User: What stands out on this target is an isoleucine in an exposed loop, because several of the binder's greasy side chains crowd around it. Here are the two chains, numbered straight through from the first residue rather than by an antibody scheme.
Target, isochorismatase from Desulfovibrio (possibly one domain of it): MKLFTTCVMACLLLFAPHAATAEYRDILQEWGAVQVPEKPPVQAVSVDHSTTALLILDIEELTCNEERRPRCLETVPRIEALMRKARNAGMPVIYSLTTRGTRESILPPVTPRQIDPVVQSSVDKFFNTPLAAILDDMRIKAVIVTGTAAHGAVLHTATGAAQRGLQVILPVDALSASSLYIEQAAVWLLHTGPATSQRLILTRTADISVQ
Starting template, a nanobody: QVQLVESGGGPVEAGGSLRLSCAASGRNASKLTVAWFRQAPGKEREFLSVLFSWSDTPSIADSVKGRFTMSRDPAKITVYLQMNGLKPEDTAVYYCAAVPRYRPSSPDIDDVFDDWGQGTQVTVSS

The two are predicted to dock like this:
């Protein structure tokens, strides 16, 4: 009995150091060990109204409501304030819709004017839409990307803009998803992404100056 | 610079219909954003509709939605305003305006358009 117990304790000590070695594990095996990275920095930014456009993506009744995305509702007053600032400076404001949306489904605080461009797509707002041609017509060099969902329209459209050589300005208080994890992941992917990191500025709506 | 000529105006009875045409000619007429406006006597010019160079679906002002629509002839650089259910208050001079590169960078929509037609009179009798 005592000798067997001593042998088991010695074997467990030998296995404990070996269990700490670097054997490959896939990401699902490593899931619980993943450390949350340090939050990326935000900065104030000044944009040129003549070469910048504000994108308001998929802020609609079906995407932006208390049941589906309560955090989206919190972003609406912030997006509205930025929209008013953009319009007062003569900066273009461009909207997107989901495939089920209409101009009338856009939430009233951010209602498009009749003359504001609206594009419609399921996720990436450049895909099978005139968005790239619209931005080129306006000689846009930078886009401020706002809306929902963070991992859908925001992530894919911001990536599409960066890949087209545009500066991407991402106010972190103007994007939303159904969970904080989704919002955090979307911001992290844009911050570190090989197509986006060199062209991304993280900011807050109040810290955008329009010149 | 693009030259614009409106046609198709004239007298019409209340409840009737008219189709206005805007024919573009001159340089840089490959792709245009075209808008319709009207101006009644003693009133400010009113925006009616726009057809963007990148779209076949017009944006129509709320005041005429359901009665007016806008289209483009794909074989020609001609744009149309179809006006149905006309009323005496639709009596005005109707203008088309165009710009090759649309940029809504001014609070005043009129400043967006580079070229304007001379206008065509529409008179709706009661």
């Amino acid at each position: 009995m005592k000798l067997f117990t001593t042998c088991v304790m010695a074997c467990l000590l030998l296995f404990a150091p070996h269990a700490a070695t670097a054997e490959y594990r896939d990401i699902l095996q490593e899931w619980g060990a993943v450390q949350v990275p340090e939050k990326p920095p935000v900065q104030a930014v000044s944009v040129d109204h003549s070469t910048t456009a504000l994108l308001i993506l998929d802020i609609e009744e079906l995407t932006c409501n208390e049941e589906r995305r309560p955090r989206c509702l919190e972003t609406v007053p912030r997006i509205e304030a930025l929209m008013r600032k953009a319009r007062n400076a003569g900066m273009p404001v461009i909207y997107s819709l989901t495939t089920r949306g209409t101009r009338e489904s856009i939430l009233p605080p951010v209602t498009p004017r009749q003359i504001d461009p609206v594009v419609q797509s399921s996720v990436d707002k450049f895909f099978n839409t005139p968005l790239a041609a619209i931005l080129d017509d306006m000689r846009i060099k930078a886009v401020i990307v706002t809306g929902t969902a963070a991992h859908g329209a925001v992530l894919h459209t911001a990536t599409g803009a960066a890949q087209r050589g545009l500066q991407v300005i991402l106010p972190v208080d103007a994007l939303s998803a159904s969970s904080l994890y989704i919002e955090q992941a979307a911001v992290w992917l844009l911050h570190t992404g090989p197509a986006t990191s060199q062209r991304l500025i993280l900011t807050r709506t109040a810290d955008i100056s329009v010149q | 610079q693009v030259q614009l000529v409106e046609s198709g105006g004239g007298p019409v009875e209340a409840g009737g219909s008219l189709r206005l045409s805007c024919a573009a000619s001159g340089r840089n007429a490959s792709k245009l954003t075209v808008a319709w406006f009207r101006q009644a006597p003693g009133k400010e010019r009113e925006f009616l509709s726009v057809l963007f160079s990148w779209s076949d679906t017009p944006s129509i002002a709320d005041s005429v939605k359901g009665r007016f629509t806008m289209s483009r002839d794909p074989a020609k650089i001609t744009v149309y305003l179809q006006m149905n259910g006309l009323k005496p208050e639709d009596t005005a001079v109707y203008y088309c305006a165009a710009v090759p590169r649309y940029r809504p960078s001014s609070p005043d929509i009129d400043d967006v358009f580079d070229d304007w037609g001379q206008g065509t009179q529409v008179t709706v009798s009661s």
Which isoleucine is it, and what surrounds it?

Expert: It is the target's Ile115. The binder's Phe47, Phe52 and Ile109 pack on it, and Tyr102 hydrogen-bonds to its backbone. Nearby, Trp54 covers the target's Pro117, Pro130 and Ile134, while Ser59 and Asp62 bond to Gln114. Structures and outcomes alike are computed here; no assay has measured any of this binding.

User: Take CDR3 first. The binder's Pro104 packs on the target's Pro92. What does Pro104→Thr do?

Expert: It is predicted to destabilize the complex strongly, so the template stays unchanged. The model finds no reliable placement for this mutant, so Thr104's contacts can't be read. One inference is that threonine, smaller in its nonpolar surface and partly polar, is a poor stand-in for proline against another proline.

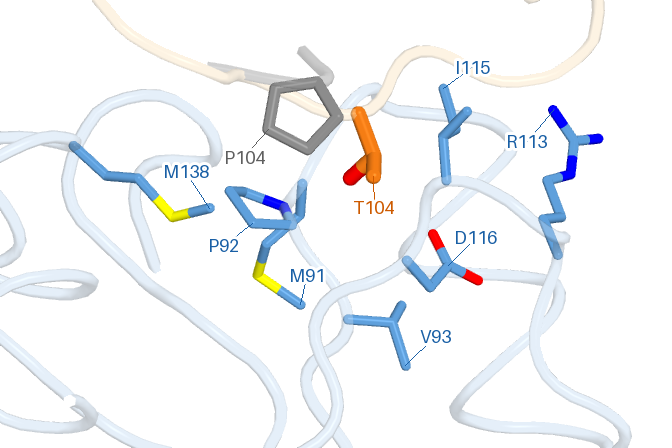
Pro104→Thr, with the old side chain gray, the new one orange and target residues including Pro92, Ile115 and Met138 blue. Here and below, any dashes link polar atoms that lie close in one sampled model; the description keeps to bonds found in a majority of the models.

User: Next door, Arg103 hydrogen-bonds to the backbone of the target's Ser50 and Met138 and packs on Met138. What about Arg103→Met?

Expert: The mutant underperforms the template in silico, by a clear but not drastic margin, and is dropped. Met103 still packs on Met138 and adds Ser50 and Pro92, yet both hydrogen bonds are gone. Methionine's side chain is uncharged and cannot donate a hydrogen bond, which probably costs more than the extra packing returns.

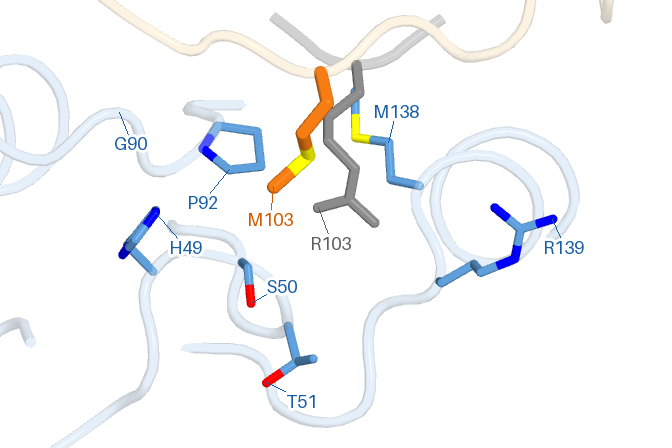
Arg103→Met beside the target's Ser50, Pro92 and Met138.

User: Now a pair: Trp54→Ile in CDR2 with Tyr102→Val in CDR3. Trp54 covers Pro117, Pro130 and Ile134; Tyr102 bonds to Ile115's backbone and packs on Met138.

Expert: Predicted affinity is far lower, and the template stands. No trustworthy pose emerges to show new contacts. Both substitutions swap a large aromatic for a smaller aliphatic, so lost surface is a plausible cause, but the pair can't say which change matters more.

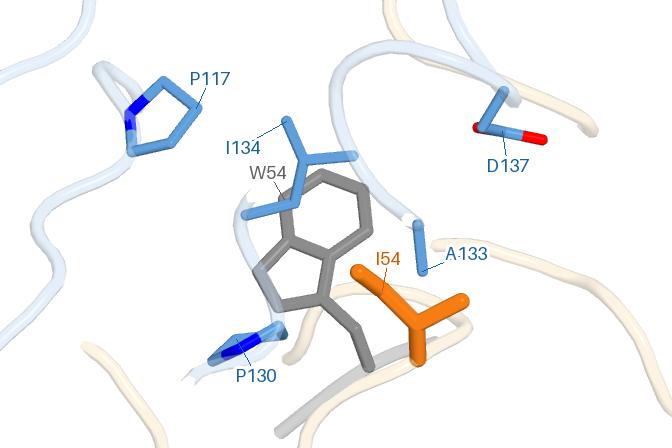
Trp54→Ile near the target's Pro117, Pro130 and Ile134.

User: Another pair, both in CDR3: Arg101→Asn and Pro104→Tyr. What are the old residues doing?

Expert: Arg101 bonds to the backbone of the target's Asp136 and lies near Arg139, a like charge. Pro104 still rests on Pro92. Together the substitutions are predicted to destabilize the complex severely, and neither is kept. The interface isn't confidently modelled. Losing a positive charge close to acidic residues may contribute, as may the much bulkier Tyr104; the two effects can't be separated.

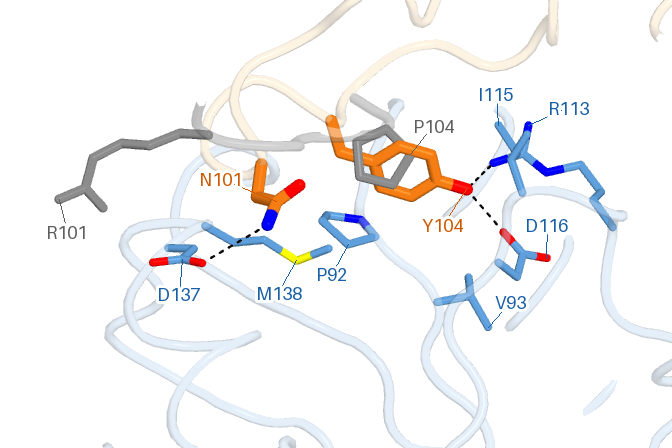
Pro104→Tyr and Arg101→Asn, with target residues including Pro92, Asp137 and Met138.

User: Towards the end of CDR3, Asp110 and Val112 have no steady contact with the target. What happens with Asp110→Glu plus Val112→Tyr?

Expert: This mutant outperforms the template in silico, so both substitutions carry forward. Tyr112 now hydrogen-bonds to the target's Arg113 and packs on Ile115, while Glu110 still has no steady contact. Tyrosine offers both a polar group and an aromatic face, which suits that pair of neighbours. The contacts point to Tyr112, though the two changes weren't tested apart.

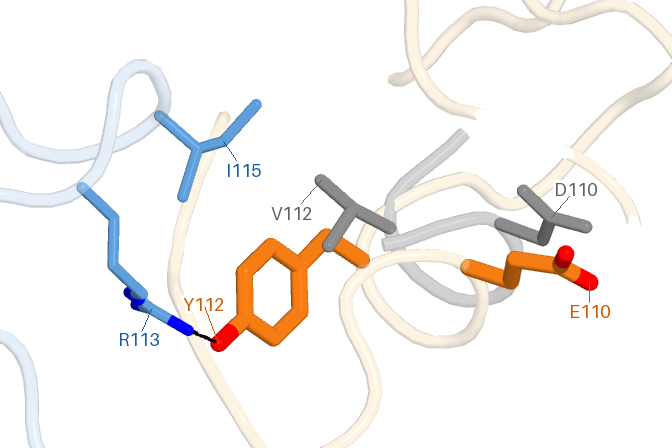
Val112→Tyr and Asp110→Glu, with the target's Arg113 and Ile115.

User: In CDR2, consider Phe52→Tyr with Ser59→Arg. Phe52 packs on Ile115, and Ser59 bonds to Gln114, including its backbone.

Expert: The predicted affinity drops sharply, and the template keeps Phe52 and Ser59. With no dependable pose, new contacts are unknown. Arg59 is much larger than serine and charged, and Tyr52 brings a polar hydroxyl to a greasy contact; either could hurt.

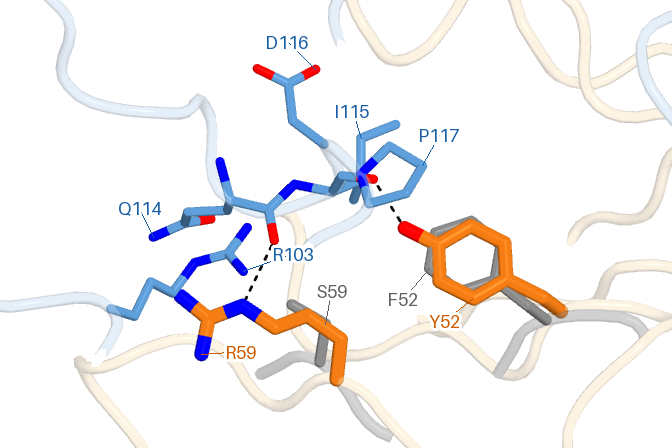
Ser59→Arg and Phe52→Tyr, with target residues including Gln114, Ile115 and Pro117.

User: What about two residues without steady target contacts, Asn28→Asp in CDR1 and Asp108→Asn in CDR3?

Expert: The pair is predicted to stabilize the complex, and both join the template. Neither new residue gains a steady contact, so the interface doesn't explain the improvement. The substitutions trade a negative charge from one loop to the other, but that is a description, not a demonstrated cause.

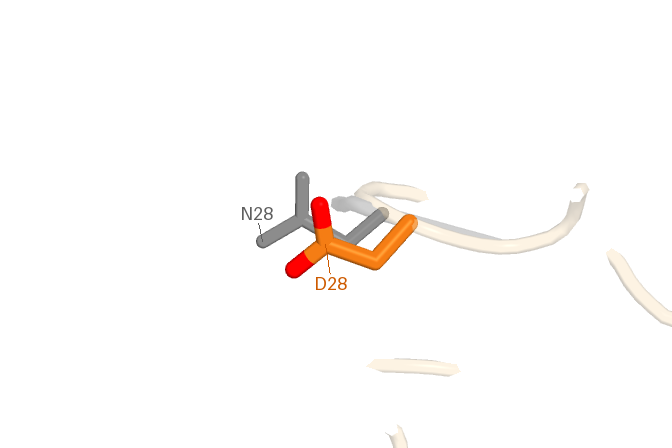
Asn28→Asp, with no target residue close enough to be drawn.

User: Ser59 comes up again: Ser59→Thr with Pro107→Ile. In the current template, what do they touch?

Expert: Ser59 bonds to Gln114's backbone and packs on its side chain; Pro107 packs on the target's Asn88. The double mutant falls far below the template in predicted affinity and is set aside. Thr59 makes only faint contact with Gln114 and the target's own Arg103, and Ile107 grazes Arg113. Ser106's backbone gains a bond to Arg113, but Asp62 loses its bond to Gln114. Even threonine's small extra bulk may be unwelcome at 59, though Ile107 shares the blame.

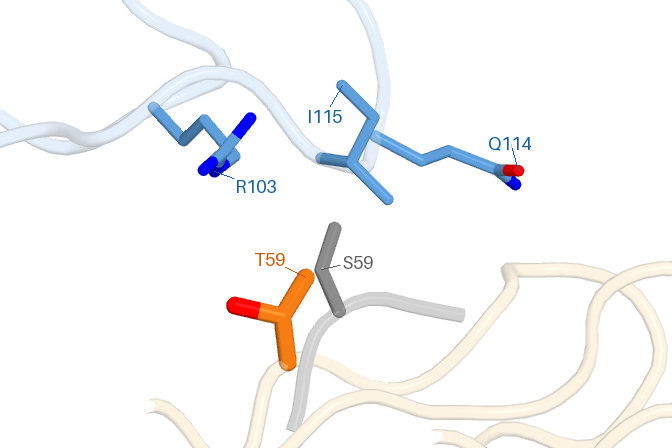
Ser59→Thr near the target's Arg103, Gln114 and Ile115.

User: Arg101 now packs on the target's Asp137, still close to the like-charged Arg139. What does Arg101→Lys do?

Expert: It outperforms the template in silico, and Lys101 is carried forward. Lys101 keeps its packing on Asp137, and the close approach to Arg139 disappears. Elsewhere, Phe52 reaches Pro117 and the binder's Arg103 bonds to Asp137's backbone, while Pro107 loses Asn88. Probably the lysine keeps a positive charge by the aspartate with less repulsion from Arg139.

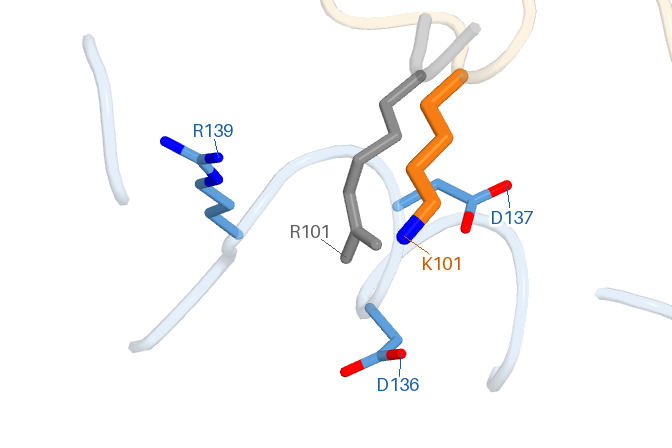
Arg101→Lys beside the target's Asp136, Asp137 and Arg139.

User: Back to Pro104, which now packs on both Pro92 and Met138. How does Pro104→Gly fare?

Expert: It is predicted to destabilize the complex by a wide margin, leaving the template as it was. Its pose is too uncertain for contacts to be read. Glycine has no side chain to cover Pro92 or Met138, a likely reason.

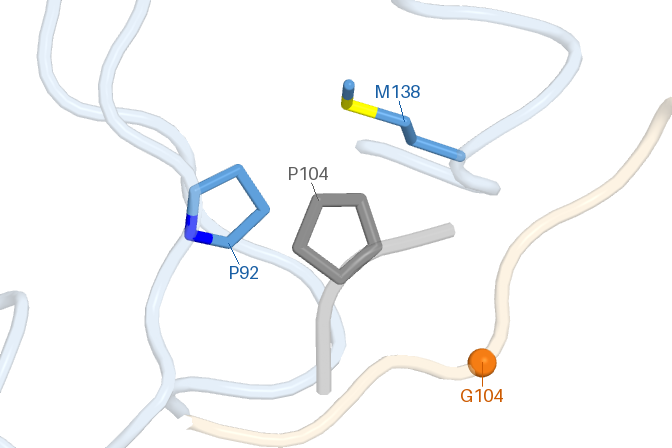
Pro104→Gly, the mutant laid onto the template's pose, with the target's Pro92 and Met138.

User: And Arg103→Lys with Ser105→Ala? Arg103 bonds to Asp137's backbone and packs on Asp137, Met138 and Arg139; Ser105's backbone bonds to His49.

Expert: This mutant underperforms badly in silico, so neither substitution is kept. Its contacts can't be resolved. Lys103 retains the positive charge, so charge alone may not be enough at 103; arginine's larger, hydrogen-bond-rich end group may matter. Ala105 came along too, so that stays tentative.

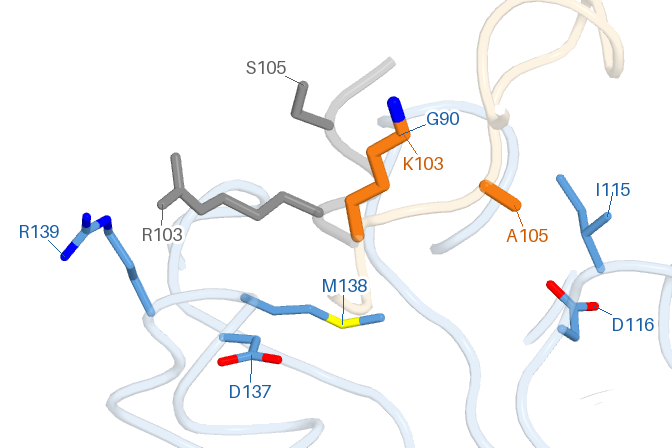
Arg103→Lys and Ser105→Ala, with target residues including Asp137, Met138 and Arg139.

User: Does a small nonpolar side chain serve at 104? Take Pro104→Ala, with Pro92 and Met138 as the old contacts.

Expert: Predicted affinity is again much lower, and Pro104 remains. The model can't settle on a pose. Alanine is nonpolar but smaller than proline, so it probably covers too little of the two target residues.

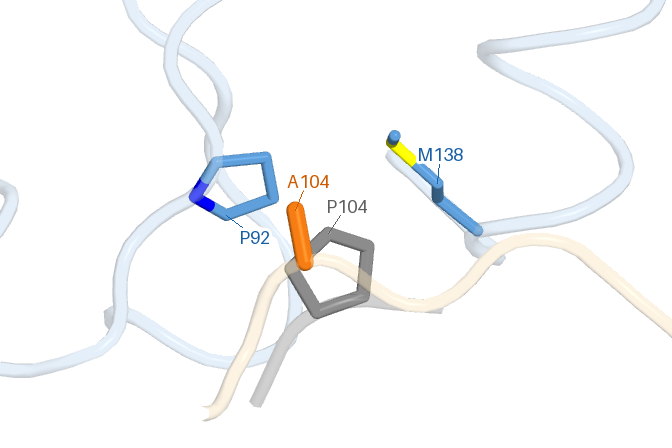
Pro104→Ala beside the target's Pro92 and Met138.

User: Then Phe52→Ala in CDR2 with Ile109→Leu in CDR3. Phe52 packs on Ile115 and Pro117, and Ile109 on Ile115.

Expert: The pair is predicted to destabilize the complex heavily; the template retains both residues. No clear interface is modelled. Ala52 removes a whole aromatic ring, the more drastic change on paper, but Leu109's share is unknown.

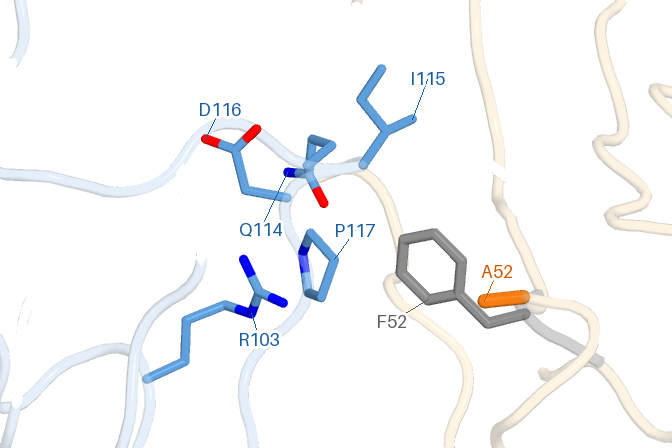
Phe52→Ala, with target residues including Gln114, Ile115 and Pro117.

User: Ser59 alone this time: Ser59→Gln. It still bonds to Gln114's backbone and packs on that residue.

Expert: The mutant does far worse than the template in silico and is discarded. Gln59 actually bonds to the backbone of both Gln114 and Asp116, but Phe52 loses Pro117. The longer side chain may disturb its greasy neighbour, so an added hydrogen bond is no guarantee of a better prediction.

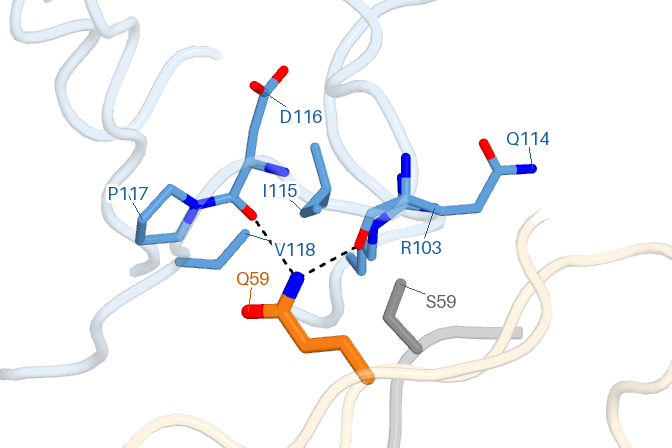
Ser59→Gln, with target residues including Gln114, Asp116 and Pro117.

User: Pro107 has only light contact with the target's Arg87, Asn88, Gly90 and Arg113. Does Pro107→Ser matter?

Expert: Yes: predicted affinity falls steeply, and the proline stays. The new contacts are not confidently placed. Such light contacts don't explain so large a loss; serine is more polar and lacks proline's ring, which may affect the loop itself.

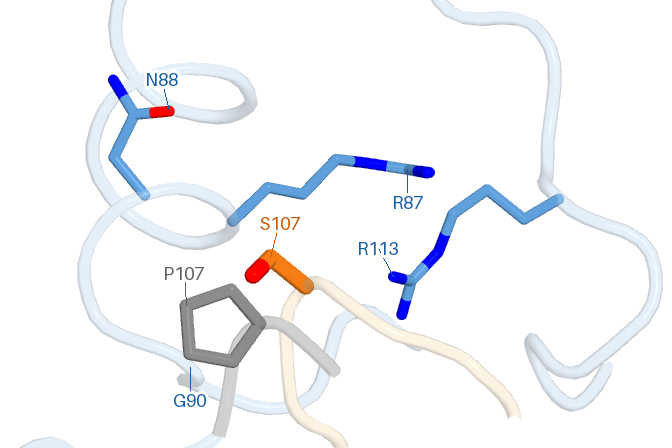
Pro107→Ser near the target's Arg87, Asn88, Gly90 and Arg113.

User: Now Tyr102→Asn with Pro104→Leu. Tyr102 bonds to Ile115's backbone and packs on Pro117 and Met138; Pro104 packs on Pro92 and Met138.

Expert: Together they are predicted to destabilize the complex strongly, and the template is unaltered. There is no reliable pose to inspect. Asn102 gives up the aromatic ring, while Leu104 is greasy but bulkier than proline. The pair leaves their separate costs open.

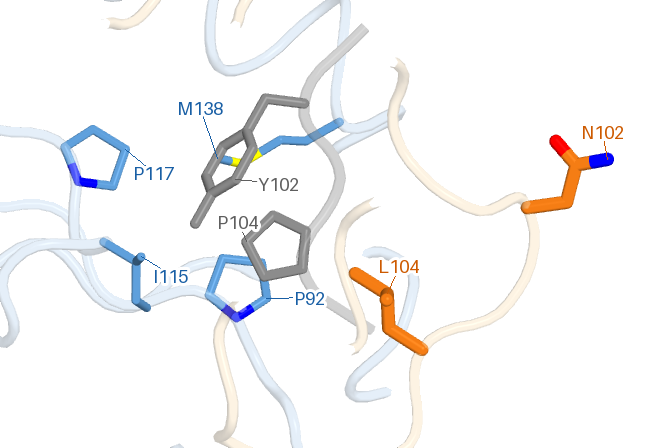
Tyr102→Asn and Pro104→Leu, the mutant laid onto the template's pose, with the target's Pro92, Ile115, Pro117 and Met138.

User: What of Lys101→His, where Lys101 packs on Asp137?

Expert: It underperforms the template by a large margin in silico, so Lys101 stays. His101 does hydrogen-bond to Asp137, and Tyr102's backbone does as well, but Arg103 loses its bond to Asp137's backbone and Phe52 loses Pro117. Histidine is mostly uncharged at neutral pH, so a weaker attraction to the aspartate is one likely cost.

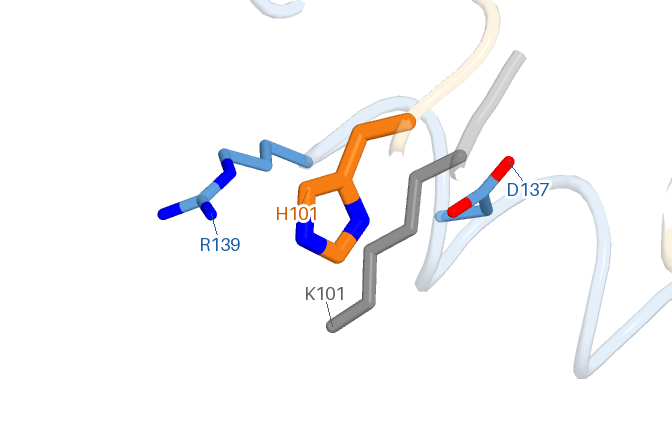
Lys101→His beside the target's Asp137 and Arg139.

User: And Ser105→Arg, given that Ser105 touches His49 through its backbone?

Expert: The mutant is predicted to stabilize the complex, and Arg105 enters the template. The backbone bond to His49 survives, since it never depended on the side chain, and the longer Arg105 also packs on Ser50. Arg103 now bonds to the backbone of Ser50 and Met138 instead of Asp137, while Phe52 loses Pro117. The added reach probably helps.

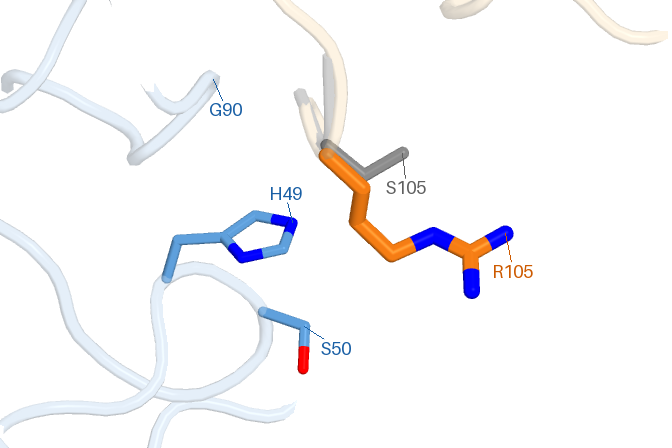
Ser105→Arg, with the target's His49, Ser50 and Gly90.

User: Where does that leave the template?

Expert: This last mutant is the best overall, with a far higher predicted affinity than the start. It carries Asp28, Lys101, Arg105, Asn108, Glu110 and Tyr112.
Final sequence: QVQLVESGGGPVEAGGSLRLSCAASGRDASKLTVAWFRQAPGKEREFLSVLFSWSDTPSIADSVKGRFTMSRDPAKITVYLQMNGLKPEDTAVYYCAAVPKYRPRSPNIEDYFDDWGQGTQVTVSS

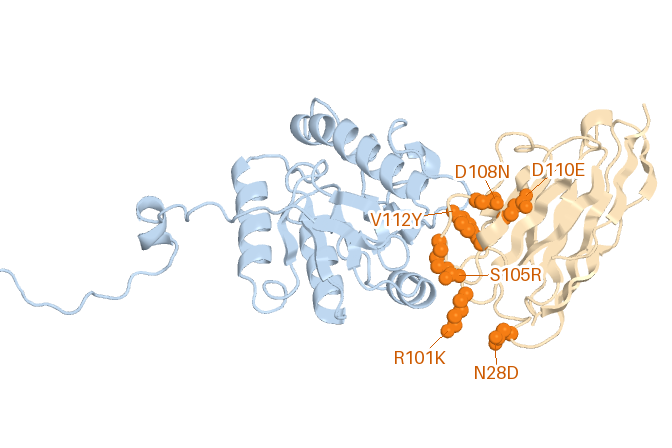
The whole final complex, target pale blue and nanobody pale orange, with the side chains that differ from the start as orange spheres.

User: So what does this target want from a binder?

Expert: The predictions favor a greasy, partly aromatic cluster around Ile115: Phe47, Phe52, Ile109 and Tyr112, with Trp54 covering Pro117, Pro130 and Ile134. Tyr102 adds a backbone bond to Ile115. Shrinking Trp54, Tyr102 or Phe52 goes with heavy losses, though always in pairs.

Keep Pro104 against Pro92 and Met138: threonine, glycine and alanine each fail alone in the predictions, and tyrosine and leucine fail in pairs. Keep Pro107 too, even though its contacts don't show why. At 59, serine is favored beside Gln114; glutamine is predicted to be much worse alone, and arginine and threonine fare badly in company.

Position 101 favors lysine by Asp137, over arginine and, by far, over histidine. Position 103 favors arginine, which can bond to the target's backbone; methionine loses that, and lysine's failure is clouded by its partner. At 105, a long arginine is favored over serine. The gain from Asp28 and Asn108 is best treated as an unexplained result, not a rule.